Minibinder design against a Bacillales DNA alkylation repair enzyme

Target sequence: MKLSGLITELENNRNELLAESMEKYMRDKFNFLGIRGPKRTELFKKYFPTARKTKEIDWNFIETCWNKEEREFQYAVVYYLKAMQKFLKKGDISKLKYLVVTKSWWDTVDLLSKIIGDVVNRNKELKTLMLEWSKKENNIWLRRVAILHQLSFKENVDKLLLETILEDNLSDGEFFINKAIGWALRDYSKVNPEWVRKFIEKNRSEMANLSLREAMKYL

Starting binder, 68 residues: STEELLELLDDLFDELREMFIGDFFYGDDDDDDDDFFDNLPFFAFDNDEFFEMYDLFEELLEEYRRMQ

Predicted structure:
Amino acid sequence: MKLSGLITELENNRNELLAESMEKYMRDKFNFLGIRGPKRTELFKKYFPTARKTKEIDWNFIETCWNKEEREFQYAVVYYLKAMQKFLKKGDISKLKYLVVTKSWWDTVDLLSKIIGDVVNRNKELKTLMLEWSKKENNIWLRRVAILHQLSFKENVDKLLLETILEDNLSDGEFFINKAIGWALRDYSKVNPEWVRKFIEKNRSEMANLSLREAMKYL
Amino acid sequence: STEELLELLDDLFDELREMFIGDFFYGDDDDDDDDFFDNLPFFAFDNDEFFEMYDLFEELLEEYRRMQ
Repeated sequence: MKLSGLITELENNRNELLAESMEKYMRDKFNFLGIRGPKRTELFKKYFPTARKTKEIDWNFIETCWNKEEREFQYAVVYYLKAMQKFLKKGDISKLKYLVVTKSWWDTVDLLSKIIGDVVNRNKELKTLMLEWSKKENNIWLRRVAILHQLSFKENVDKLLLETILEDNLSDGEFFINKAIGWALRDYSKVNPEWVRKFIEKNRSEMANLSLREAMKYL
Repeated sequence: STEELLELLDDLFDELREMFIGDFFYGDDDDDDDDFFDNLPFFAFDNDEFFEMYDLFEELLEEYRRMQ
């Protein structure tokens, strides 16, 4: 089954009444086809296993879908990339960055952060790029990815990198940054609670309450 | 109060995020190719309650930002 068939099936499953409702509830942040999660997932499962067997990422499919106005096409891109993540190469990071900084919202950015984290975990030289993305003058979504990219790394977390990124972003005015700091600490505390306790003890006076509350949930 | 608004916003976002990304982060590390697609989460945008939660989240986030 060709990926172009998925684009056609998504278009054919358009529900304008449901699309209008979804758009209204999301304050017109995005246009929608009107395809809810269960149907979307069914369609992805029909096409992505066959696409994965090609072992090569179709960047034309990604570009075509990303440029469409309806949000379900951006979800298709991100779930396609998840299915293809082991075929992503170090050089693809600039294309992934583009997806982070365009049409940005937490729904796609958080999924991309997991995908990018896998690429970084396999290509250690990209750690310096994560440090660069984490700088306060950057787009908040790049900063959020840098903060979150080590989620679920467990014992593979680079503690010095994590400490540096988090300390450079403490007490931000942006909800999504302070929440991300808390989430990263909470996640790592499941594996290394003593490191997280020491991080909090060191940085408490500089940490937002949101980050502290989140970080301490399992301590 | 600002603290109460932040707690409500925090809890609401956690729920929305869990519905949306579910096992995407916390799935099995097993490299069996077919298991990934069998365990894809169903996005919970499929009833009015979830969309109402999004609408409330947007409203609370706007209010939080105004207080900054």

The site combines aromatic patches, around target Y25, Y79, W106, F175 and W183, with many lysines and arginines. The acidic binder meets it with three helices and their connecting loops. All structures and binding outcomes here are computed, not measured.

1. R to K at position 17, F to V at 20, F to Q at 36 and R to Q at 65 leave predicted affinity about level. In helix 1, K17 still lies against target W106 and W183, while the smaller V20 keeps only W106. Q36 gives up packing on target K82 and A83, and Q65 the salt bridge to E174. A new bridge from binder D38 to target K45 may partly compensate.

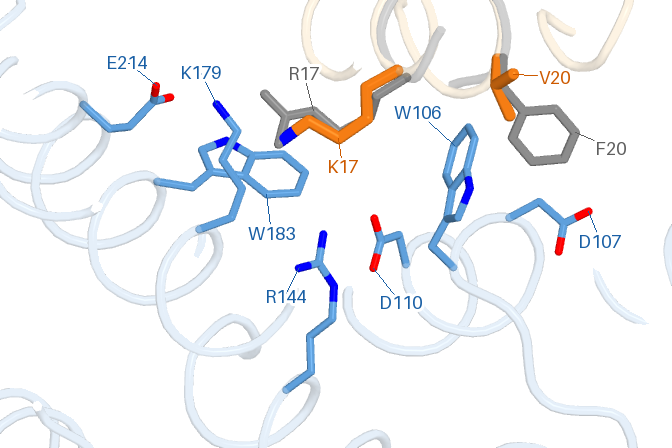
R to K at 17 and F to V at 20 near target W106 and W183, with old side chains gray, new ones orange and target residues blue. The close-ups each come from a single predicted structure, whose polar contacts are dashed; some don't hold up in repeat predictions, and the text doesn't count them.

2. With F to A at position 24, predicted binding holds steady. This loop ring lay against target Y79, K82, L111, K114 and I115, whereas alanine only grazes K82. The ring appears dispensable despite its reach.

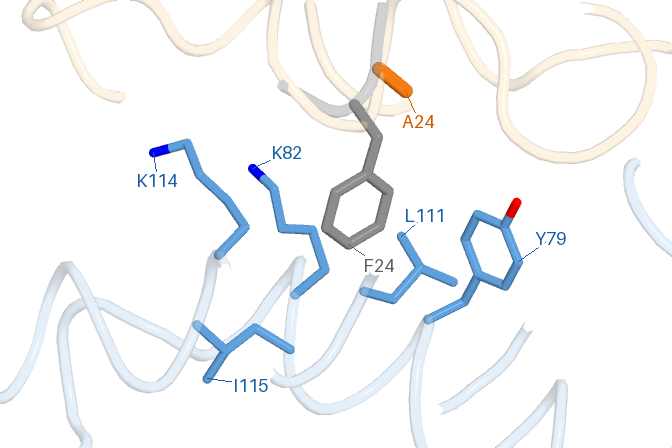
F to A at 24, with target Y79, K82 and L111.

3. E to K at position 7 makes little difference to predicted affinity. Both residues merely brush target R213 from helix 1, which may explain why charge reversal is tolerated.

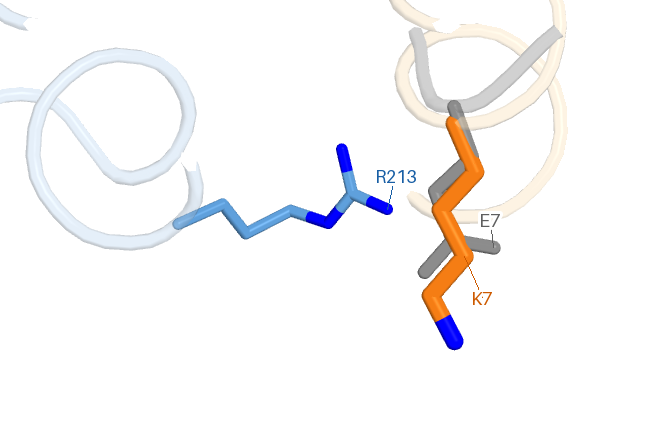
E to K at 7, with target R213.

4. F to L at position 24 gives a comparable predicted binder. Leucine retains hydrophobic packing on target Y79, K82 and L111 but falls short of K114 and I115. As with alanine, size seems to matter little here.

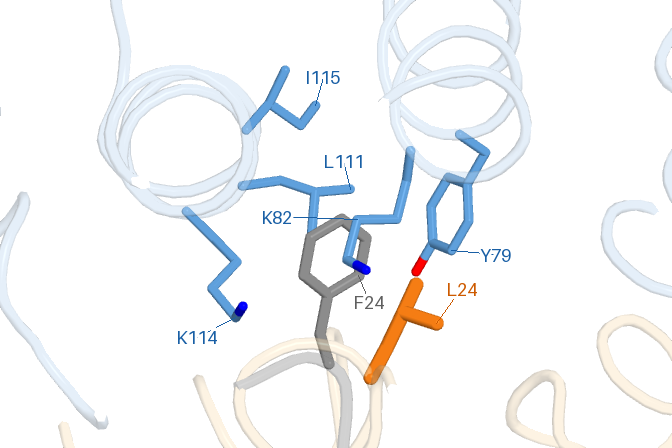
F to L at 24, with target Y79, K82 and L111.

5. After E to W at position 52, predicted binding is much the same. The helix 3 glutamate rested on target Y25. Tryptophan finds no lasting partner, and binder Y54 picks up contact with Y25.

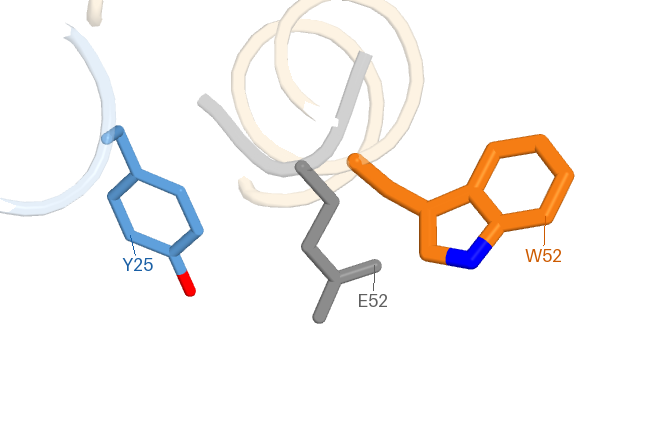
E to W at 52, with target Y25.

6. D to M at position 46 leaves predicted affinity essentially unchanged. The loop aspartate packed on target R36 and made a backbone hydrogen bond to it. Methionine lies against target Y75 instead, apparently an even trade.

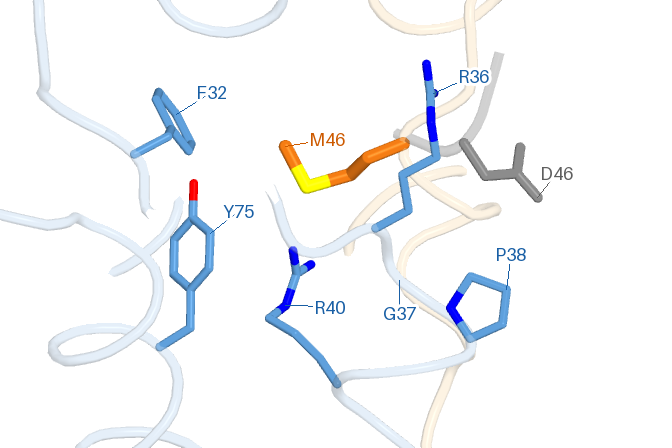
D to M at 46, with target R36 and Y75.

7. L to F at position 40, D to P at 48, Y to L at 64 and Q to E at 68 yield a similar predicted binder. The larger F40 settles on target Y79, K82 and A83. However, P48 loses the salt bridge to target R36, L64 draws back from F175, and E68 only skims G173. Gains and losses may cancel.

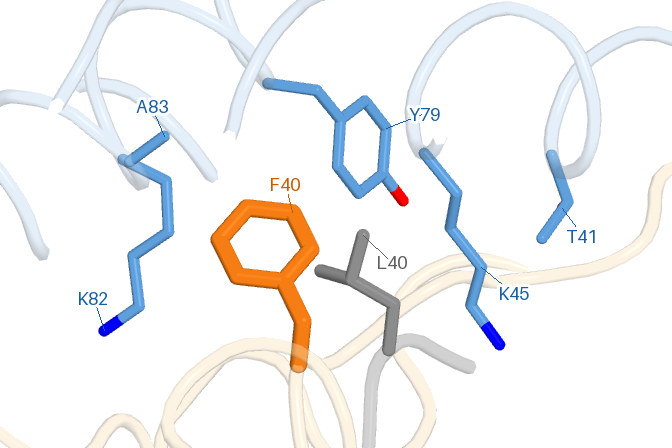
L to F at 40, with target Y79, K82 and A83.

8. D to E at position 14, F to Q at 20, I to A at 21 and Y to H at 26 make a poorer predicted binder. E14 keeps its salt bridge to target K179 and swaps K217 for R186. Q20 adds hydrogen bonds but leaves target Y75 and L111, A21 scarcely reaches L111, and H26 loses the hydrogen bond to W183. Thinner hydrophobic packing is a plausible cause, though no single change can be blamed, and variant 1 tolerated losing the ring at 20.

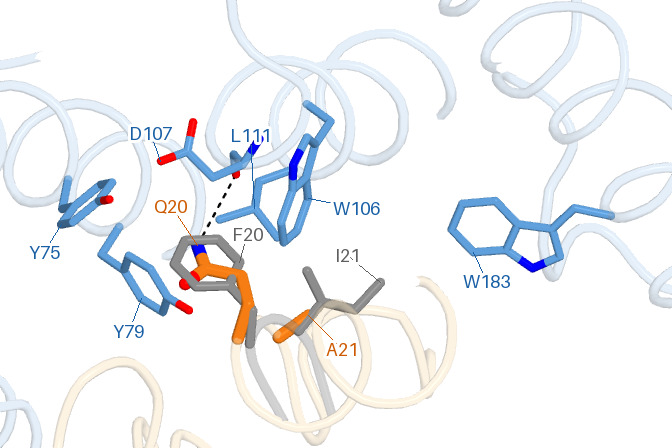
F to Q at 20 and I to A at 21, with target Y75, W106 and L111.

9. Predicted affinity stays about level with F to L at position 25. In this loop, leucine keeps packing on target K114 and W183 but loses D110 and L151. Its new backbone hydrogen bond to K114 may offset the smaller surface.

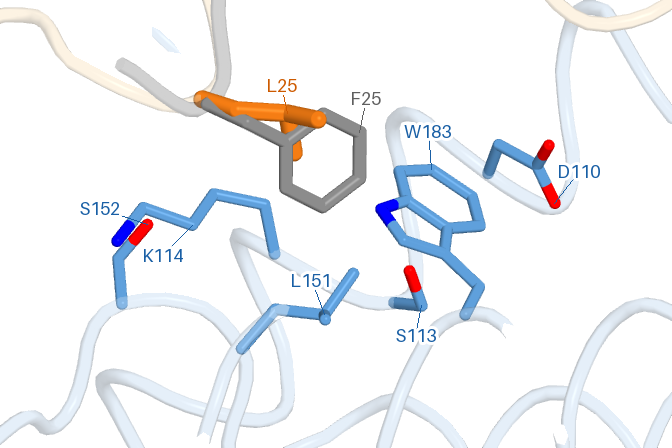
F to L at 25, with target K114, L151 and W183.

10. D to E at position 10, F to L at 37, E to D at 58 and L to Y at 61 hardly move predicted binding. E10 bridges to target R213 instead of K179, and D58 preserves the bridge to K29. In helix 2, L37 trades target F48 and A83 for K45, while Y61 extends to W105 and E174. Charges and hydrophobic packing are largely conserved.

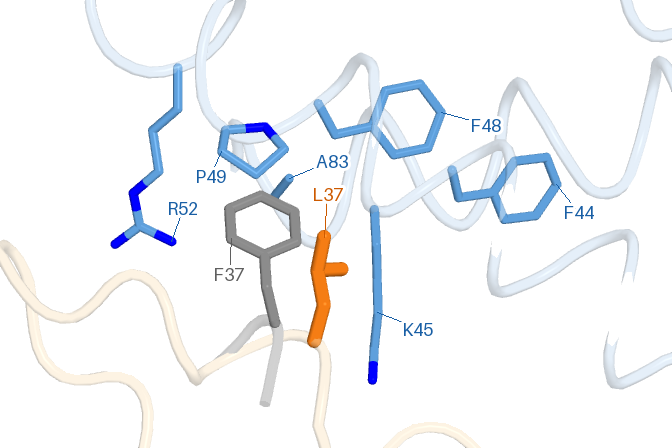
F to L at 37, with target K45, F48 and P49.

11. With I to F at position 21, predicted affinity rises. Isoleucine packed only on target L111, while the ring spans W106, D107, D110 and L111. It probably fills space beside helix 1 that the smaller side chain left open, even though binder F24 loses some packing. The change is carried forward in the best design so far.

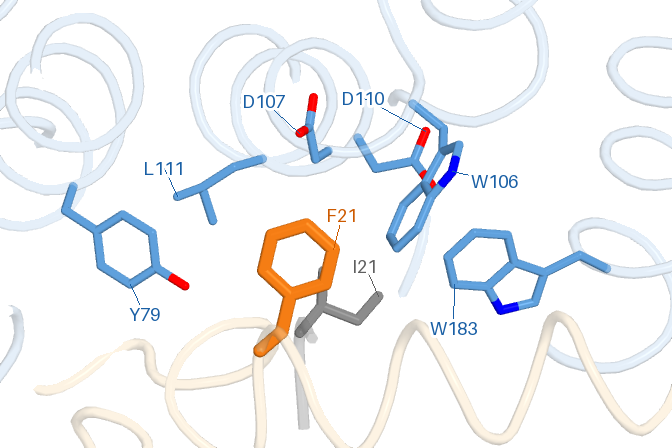
I to F at 21, with target W106, D107, D110 and L111.

12. D to E at position 31 has no clear effect on predicted binding. Either acid sits in a loop at the fringe of target R52, so the extra length adds no interaction.

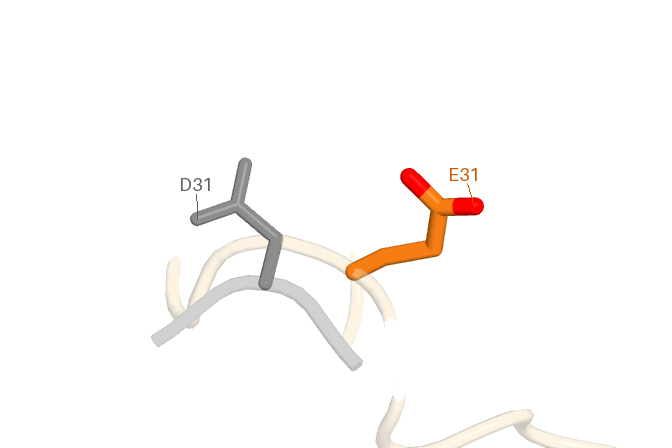
D to E at 31, with no target residue near enough to draw.

13. D to E at position 31, F to I at 42, F to Y at 51 and E to L at 58 make a better predicted binder. E31 has no stable partner, I42 sits more closely on target P38 and T41, and Y51 stays on M22 and Y25. L58 exchanges the salt bridge to target K29 for packing on M26 and W105 while keeping R27, and binder Y54 gains a hydrogen bond to target W106. Closer nonpolar packing may explain the gain, but only E31 was tested alone, without effect. All four changes join the best design so far.

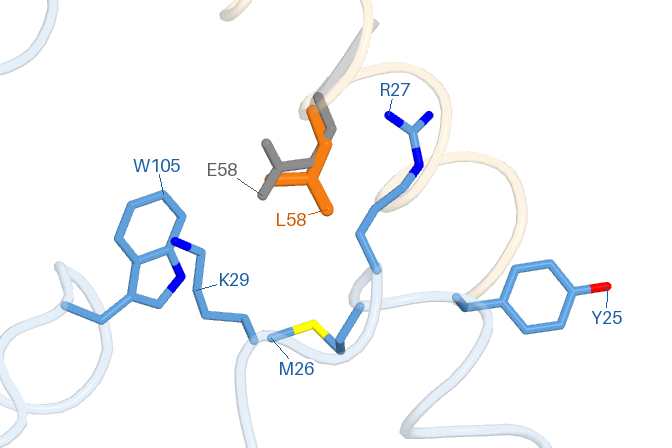
E to L at 58, with target M26, R27, K29 and W105.

14. F to W at position 20 leaves predicted affinity about where it was. Both rings lie against target R40, Y75, W106 and D107. Tryptophan adds a hydrogen bond to the D107 backbone but loses packing on Y79, with no evident net benefit.

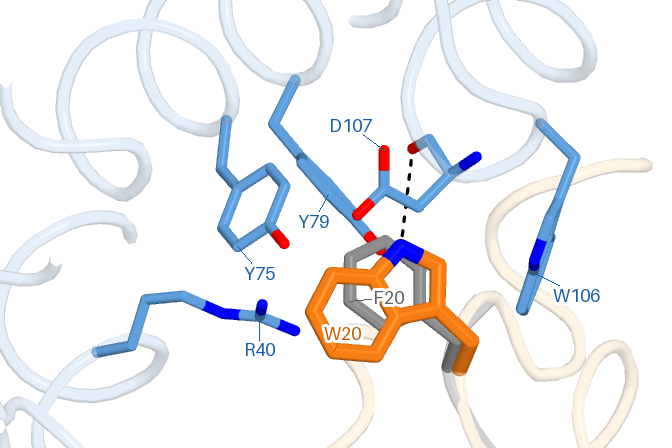
F to W at 20, with target Y75, Y79, W106 and D107.

15. With L to N at position 6, D to K at 10, F to K at 37 and E to D at 52, predicted binding is far weaker. The binder shifts, leaving N6, K10 and K37 without lasting contacts, while D52 now pairs with target R186. Previously L6 grazed target L210, D10 bridged to K179 and R213, and F37 packed on F48, P49, R52 and A83. Lysines facing these basic surroundings probably disrupt both charge pairing and packing, though the individual effects cannot be separated.

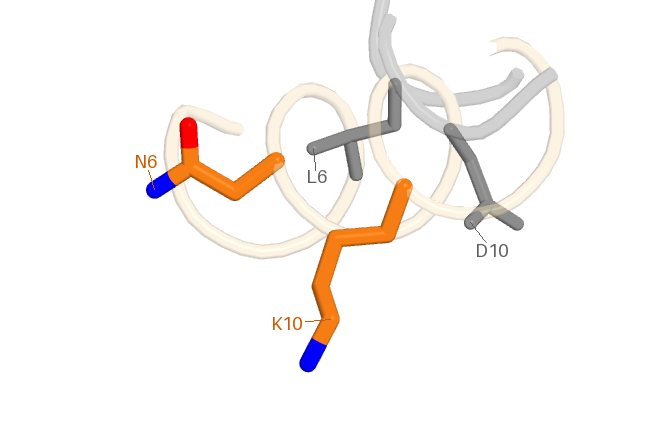
D to K at 10 and L to N at 6, with the old binder overlaid on the new pose and no target residue near enough to draw.

16. N to E at position 47 gives an equivalent predicted binder. The loop asparagine had no regular partner, whereas glutamate rests on target R36 and hydrogen-bonds to the G37 backbone. Binder I42 meanwhile leaves target P38 and T41, perhaps cancelling the gain.

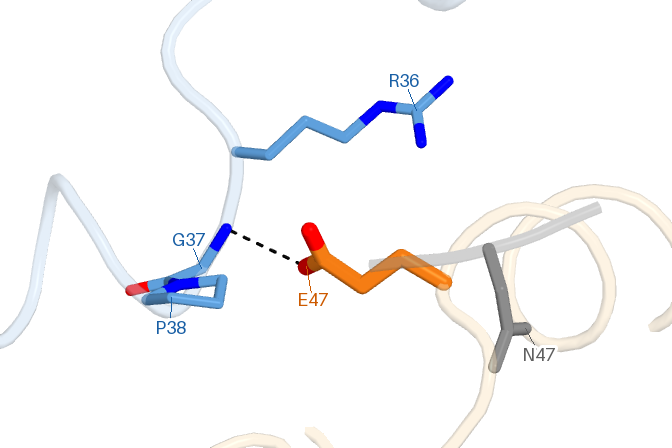
N to E at 47, with target R36, G37 and P38.

The best design overall is variant 13, a better predicted binder than the start, with a confidently modelled interface. It carries F21, E31, I42, Y51 and L58.

Final sequence: STEELLELLDDLFDELREMFFGDFFYGDDDEDDDDFFDNLPIFAFDNDEFYEMYDLFLELLEEYRRMQ

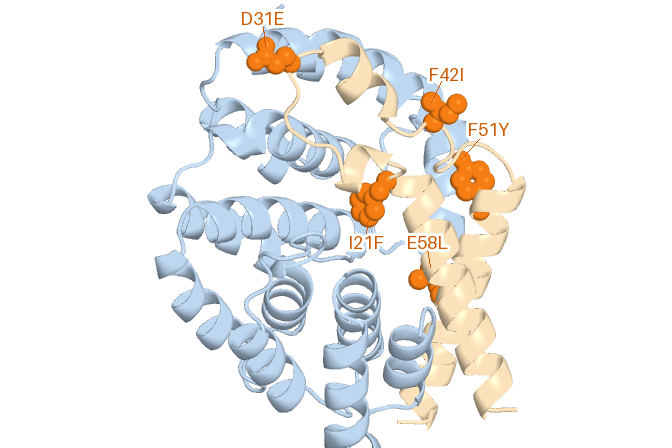
The final complex, target pale blue and binder pale orange, with side chains that differ from the start as orange spheres.

The predictions favor hydrophobic packing supported by acidic side chains. The clearest preference is for an aromatic ring at binder position 21, between target W106 and L111. With less certainty, they favor leucine at 58 against target M26 and W105, together with I42 and Y51. Binder F13, F57 and L61 cover target F175 and F176 in the final model, although 13 and 57 were never varied. Acids at binder positions 10 and 14 suit target K179, R186 and R213, and a hydrophobic residue at 37 suits the patch around target P49.

Binder positions 7, 24, 25, 31, 46, 47 and 52 tolerate the single changes tried, and extra contacts alone do not ensure stronger predicted binding. The combinations to avoid are those that strip hydrophobic bulk from both 20 and 21, or place lysines at 10 and 37 against this positively charged surface.